# Nanobody design against the exodeoxyribonuclease 7 small subunit

The target is the small subunit of exodeoxyribonuclease 7, an enzyme that degrades single-stranded DNA, from Corynebacterium nuruki.

Target sequence: MTEPTQQQTFRPLDDLSYEQARDELVEVVKILELGQMSLDESLRYWERGEELAAYCGRYLDGASKKVEEALARRDGEGQGREQGPEQGQA

Starting nanobody (VHH): QVQLQESGGGLVQAGGSLRLSCAASERTSNLIAMGWFRQAPGREREFLAQIRLLTDSTYYAESVKDRTTISRDNAKNTVYLEMNNLNADDTGIYFCAASPIIPYDNAEEYDYWGQGTQVTVSS

Computed backbone of the complex, before any changes:
């Protein structure tokens, strides 16, 4: 039975950067490995871990697609011109 | 029960530095993070810095990140705050805070608090 006055303490995923979410996922795993919490607390951390993993996965899928698109554009340029040390960024 | 004790406060000259420490009690095995807040008179409590005790990741408020360092002594559950180039706006009560959960910059995310140490910056 859950006390209705106890409320969620986790930061909403929309307020996290990818790096924050990745770091929190690592922390959640370490907390669960310690095993020094009640079943109810463990379930809350399990749920949080699942949410973080899904968030990180969606982020990485989006990044992977951007890389694939960039590589396709470079193939369209023809001869395997390498990305050298580039002076102008933008 | 976790008990936090700040030390190192006092009078500091403008342009100088503060170095604060926060010792956590011997029964700190379940802490996940420790951090620092401050409160000037008539203002809300302001997040400064936090360190994650399992990963050593550090987080800083944007307003102070260029002159602030949080660090810890692995063996002693002691966390340190160093802030340089102080000015009058840095005057206030500095609080150590700790959490057995994963916190960020909201004071409500921290369960344990020290009594605070006064830092006064003079011209």

Residues are numbered sequentially along each chain, without an antibody numbering scheme. The site centres on a target helix that carries acidic D23, E24 and E27 alongside hydrophobic V28 and I31. It extends to an N-terminal loop containing R11 and to Y45 further along the chain. The binder's CDR1 and CDR2 meet the helix, while CDR3 spans helix and loop.

All structures here are predicted, and effects on binding are computed from them rather than measured. Each mutant is made from the running best and compared with it.

## 1. E109S

Binder E109, in CDR3, forms a salt bridge with target R11. Shortening it to serine is predicted to impair binding. The mutant cannot be placed reliably on the target, possibly because serine is too short to reach the arginine. E109 stays.

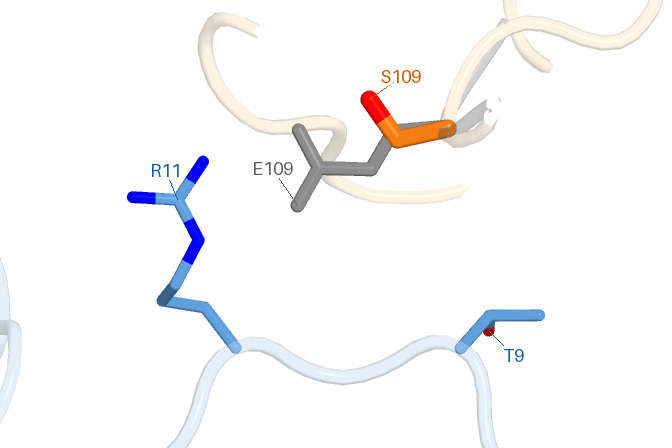
E109S laid onto the earlier pose near target T9 and R11, with the old side chain gray, the new one orange and target residues blue. The close-ups each come from a single predicted structure, whose polar contacts are dashed; some don't hold up in repeat predictions, and the text doesn't count them.

## 2. L54V+Y104F

In CDR2, binder L54 rests against target K30. In CDR3, Y104 lies among target R11, L16, Q20 and E24 and hydrogen-bonds to E24. The predicted effect of this pair is neutral, and neither change is kept.

The pose shifts. V54 only grazes target V26, E27 and K30, while F104, lacking the hydroxyl, keeps just R11. Binder D105 and E109 lose their salt bridges to R11, but T55 gains contact with target D23 and V26, and S57 hydrogen-bonds to D23. Gains on the helix may offset losses on the loop.

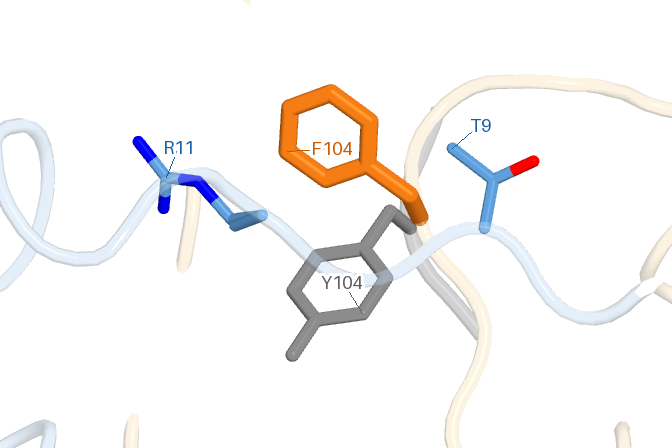
Y104F near target T9 and R11, with the old binder laid onto the new pose.

## 3. I102L

Binder I102, in CDR3, sits against target E24, E27, V28 and I31. With leucine here, predicted binding is about the same. L102 gives up V28 and reaches target F10 and Y45, suggesting that the patch accepts either shape of aliphatic side chain. I102 is retained.

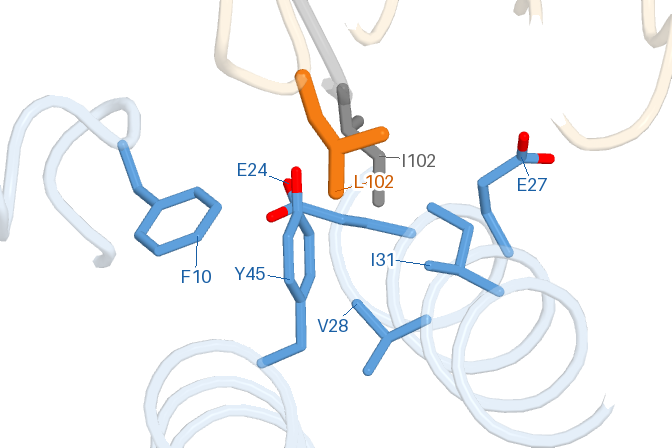
I102L among target F10, E24, E27, V28, I31 and Y45.

## 4. L54K+Y104K

Lysines replace binder L54, which touches target K30, and Y104, which lies between target R11 and E24. The mutant is predicted to bind more weakly and is dropped. It has no dependable pose. Each lysine would sit near a positive target residue, K30 or R11, so repulsion is plausible, but the two changes cannot be judged separately.

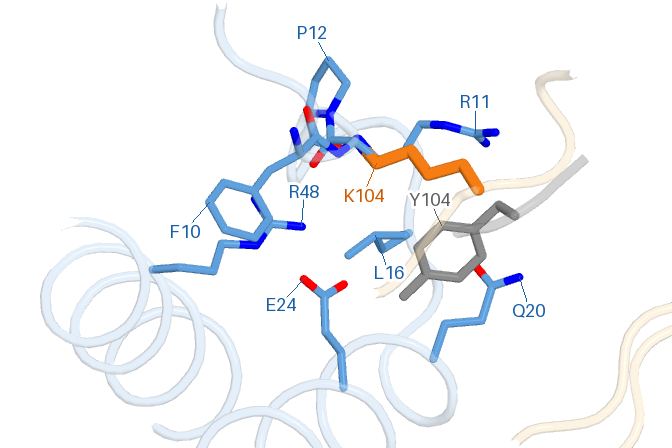
Y104K laid onto the earlier pose near target R11, L16, Q20 and E24.

## 5. Y59K

Binder Y59, in CDR2, hydrogen-bonds to target D23. Lysine here is expected to hurt, so the tyrosine stays. The bound arrangement becomes uncertain even though lysine complements the charge of D23. Perhaps the rigid ring positions its hydrogen-bonding group in a way a flexible chain cannot.

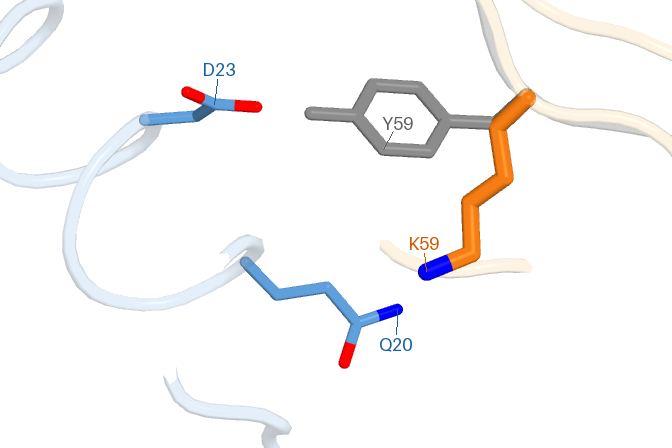
Y59K laid onto the earlier pose beside target Q20 and D23.

## 6. I32R+I102K

Binder I32, in CDR1, touches target I31, as does I102, which also covers E24, E27 and V28. This mutant scores below the running best and is set aside. No convincing complex emerges. Despite the nearby glutamates, the surface around I31 probably prefers nonpolar partners, although either change could be responsible.

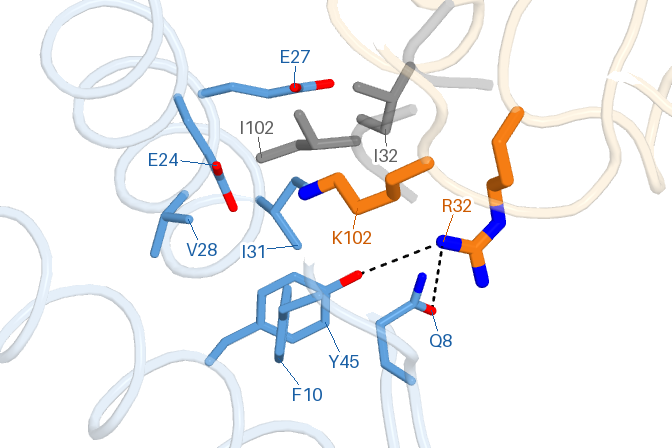
I32R+I102K with target E24, E27, V28, I31 and Y45.

## 7. E109Q

Glutamine replaces binder E109, the salt-bridge partner of target R11, keeping its length but removing its charge. Predicted binding is essentially unchanged, and E109 stays.

Q109 still lies against R11 in a shifted pose. Binder S57 gains a hydrogen bond to target K30, while D105 loses its salt bridge and I32 and I102 leave target I31. Compared with the serine result, this suggests that reach may matter more than charge at position 109.

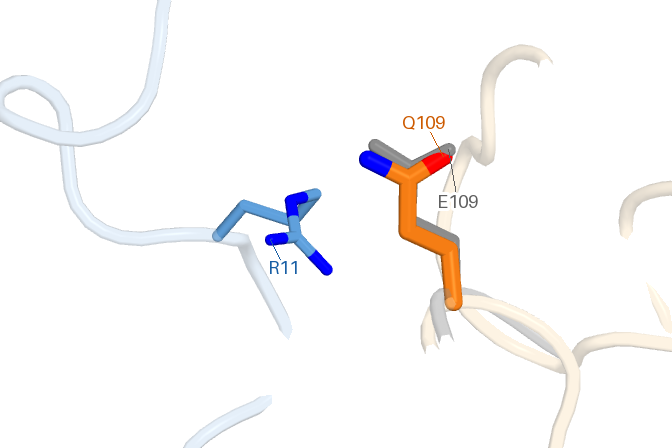
E109Q beside target R11, with the old binder laid onto the new pose.

## 8. P100W+D105W

In CDR3, binder P100 only brushes target Y45, and D105 forms a salt bridge with target R11. The predicted effect of two tryptophans is negative, and both are discarded. The mutant has no trustworthy pose. The large rings may crowd the loop, and the lost charge may contribute, though other mutants lose that salt bridge without a net cost.

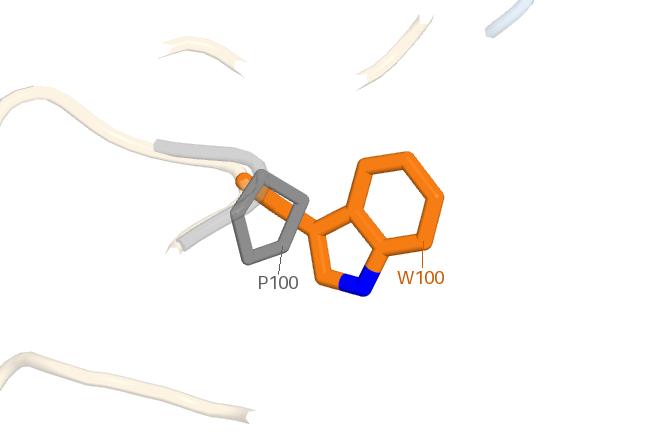
P100W laid onto the earlier pose, with no target residue close enough to draw.

## 9. T55D+N106I

Binder T55, in CDR2, touches and hydrogen-bonds to target E27, while N106, in CDR3, makes glancing contact with target R11. Together the changes are predicted to impair binding and are not kept. The placement of the binder is unresolved. An aspartate facing E27 is a likely source of repulsion, but N106I could also play a part.

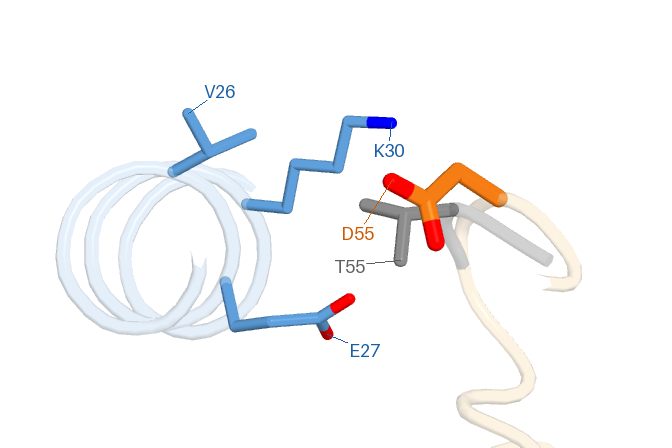
T55D laid onto the earlier pose near target V26, E27 and K30.

## 10. L54F

Binder L54, which leans on target K30, becomes phenylalanine. The mutant scores level with the running best, so leucine remains. F54 contacts target L34 instead, further along the helix, apparently trading one nonpolar contact for a comparable one.

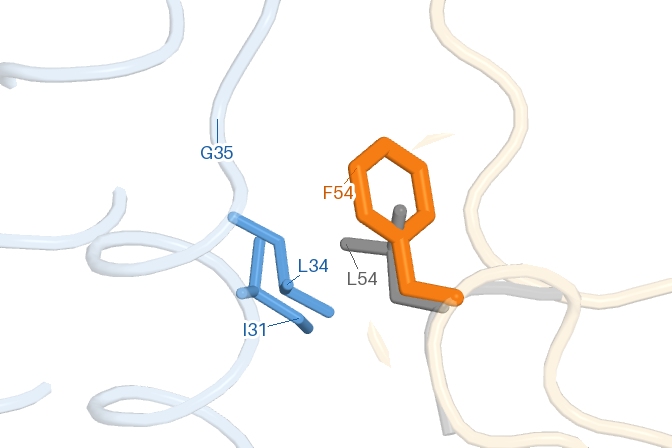
L54F near target I31, L34 and G35, with the old binder laid onto the new pose.

## 11. P100Y+I101T

Binder P100 has marginal contact with target Y45, and its CDR3 neighbour I101 rests against T9 and Y45. This pair is predicted to improve binding and becomes the running best.

Y100 makes a backbone hydrogen bond with target Y45, and T101 lies against target Q8. Replacing proline frees the backbone and restores its amide hydrogen, while a small polar threonine may suit the glutamine-rich target loop. Neither change is tested alone, so the credit belongs to the pair.

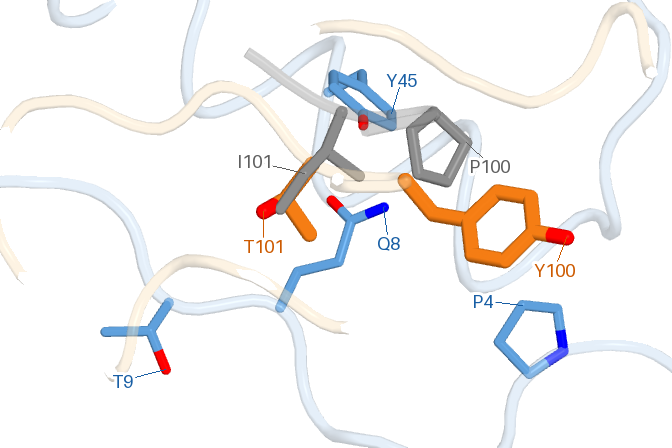
P100Y+I101T with target P4, Q8, T9 and Y45.

## 12. S29V+N106Q

Binder S29, in CDR1, skims target Q36, and N106 skims target R11. The changes are expected to make little difference and are not carried forward. V29 has no persistent target contact, and Q106 remains at the fringe of R11. Both positions seem too peripheral for these changes to matter.

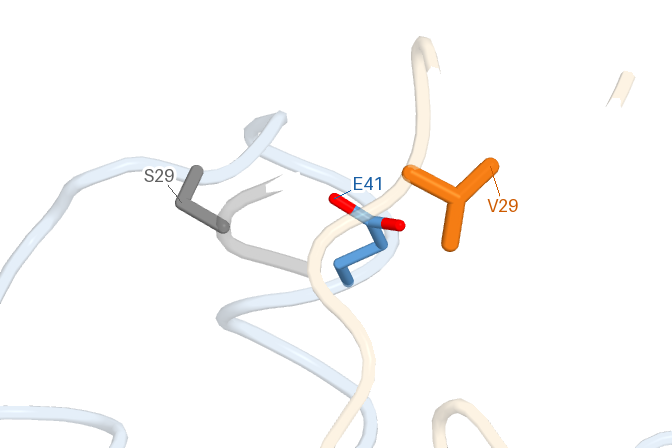
S29V near target E41, with the old binder laid onto the new pose.

## 13. T101V+I102Y

In the running best, binder T101 touches target Q8, and I102 touches E24, I31 and Y45. This mutant is predicted to bind far more weakly and is dropped. Its pose cannot be established. Tyrosine may be too bulky for a spot that accepts isoleucine or leucine, though valine also removes the hydroxyl beside Q8.

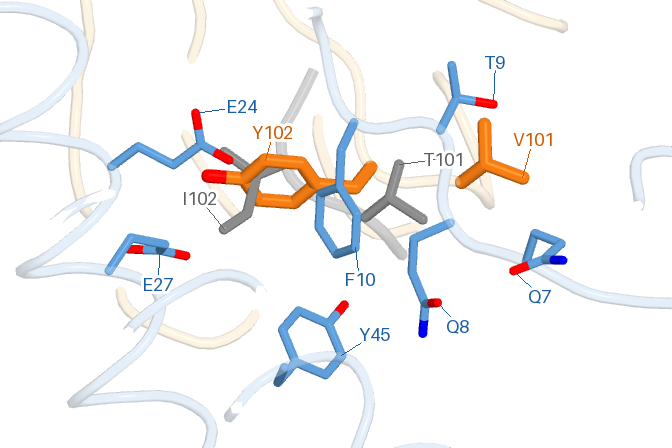
T101V+I102Y with target Q8, T9, F10, E24, E27 and Y45.

## 14. N106D+E109Q

Both changes lie near target R11, which binder N106 touches lightly and E109 holds in a salt bridge. The predicted effect is strongly negative, and the running best stands.

No reliable complex is found, so moving the negative charge from 109 to 106 does not appear to be an even exchange. E109Q alone is neutral in the starting design, which casts suspicion on N106D or the combination, but the background now differs too.

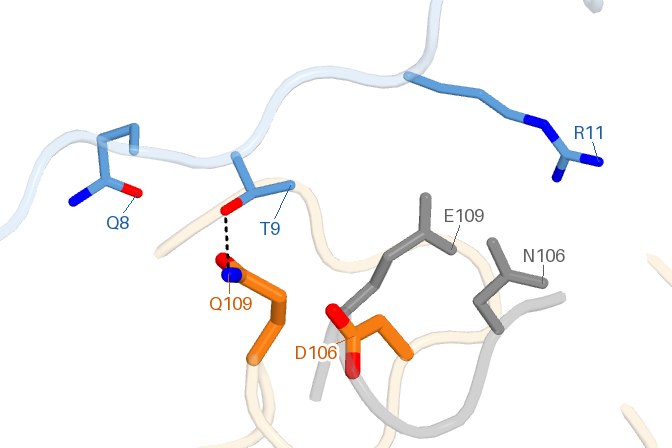
N106D+E109Q near target Q8, T9 and R11.

## 15. P103V

Binder P103 sits between I102 and Y104 in CDR3 and has no lasting target contact. Valine here is expected to help greatly, and the mutant becomes the running best.

V103 also stays clear of the target, but its neighbours rearrange. I102 gains a backbone hydrogen bond with target Q8, and Y104 meets target F10 and hydrogen-bonds to the backbone of R11. Y104 loses contact with L16 and Q20, and binder T55 loses its hydrogen bond to E27. Removing the proline probably lets CDR3 fit more closely against the target loop.

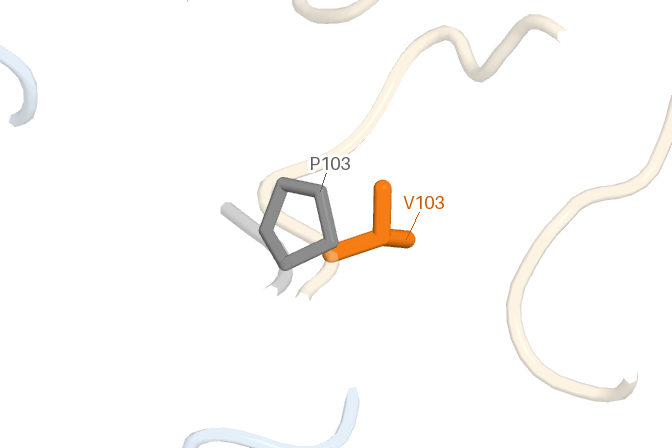
P103V, with no target residue close enough to draw.

## 16. T55A+D111N

Binder T55 now rests against target E27 and K30 without a hydrogen bond, and D111, in CDR3, has no stable contact. The mutant is predicted to bind more tightly, and both changes are kept.

A55 lies against target D23 and E27, and N111 touches and hydrogen-bonds to target Q6. Binder S57 gains a hydrogen bond to D23, while Y59 meets Q20 and hydrogen-bonds to the backbone of E19. Contacts of binder L54 with target L34, and of I102 with F10 and Y45, disappear. The smaller alanine may let CDR2 settle against the helix, and asparagine's amide suits glutamine, but their shares of the gain are unknown.

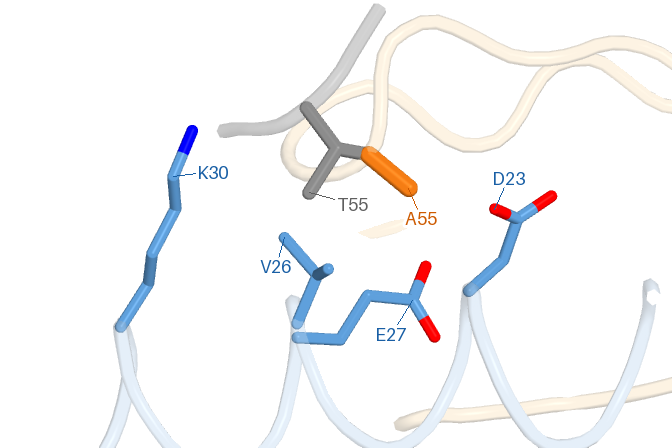
T55A beside target D23, V26, E27 and K30.

## The final design and what the target favors

The best design overall carries T55A+P100Y+I101T+P103V+D111N. It is predicted to bind far more tightly than the starting nanobody, with a confidently modelled interface.

Final sequence: QVQLQESGGGLVQAGGSLRLSCAASERTSNLIAMGWFRQAPGREREFLAQIRLLADSTYYAESVKDRTTISRDNAKNTVYLEMNNLNADDTGIYFCAASYTIVYDNAEEYNYWGQGTQVTVSS

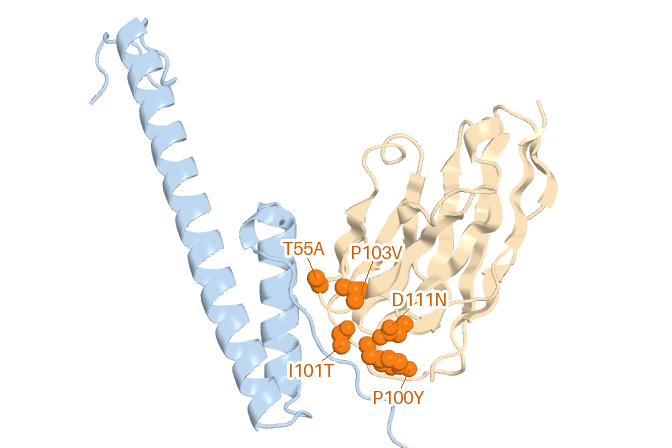
The final complex, with the target pale blue, the binder pale orange and side chains that differ from the start as orange spheres.

Along the target helix, the predictions favor nonpolar side chains at binder positions 32, 54 and 102, gathered around target I31. Position 102 takes isoleucine or leucine, and 54 tolerates phenylalanine. The acidic face is met by hydrogen bonds from binder S57 and Y59 to D23, a salt bridge from R52 to E27, and a small uncharged residue at 55.

At the target's N-terminal loop, the predictions favor a CDR3 without proline at 103, the clearest single gain, and the Y100 and T101 pair. Polar T101 and N111 meet target Q8 and Q6. An aromatic residue at 104 lies against R11, with tyrosine also bonding to E24. Binder D105 and E109 pair with R11, and 109 seems to need a long side chain.

The predictions argue against adding positive charge simply because the helix is acidic, as every mutant with a new lysine or arginine scores below its parent. Serine at 109 is also disfavored. Aspartate at 55 or 106, tyrosine at 102 and tryptophan at 100 or 105 merit caution, though each is seen only alongside another change.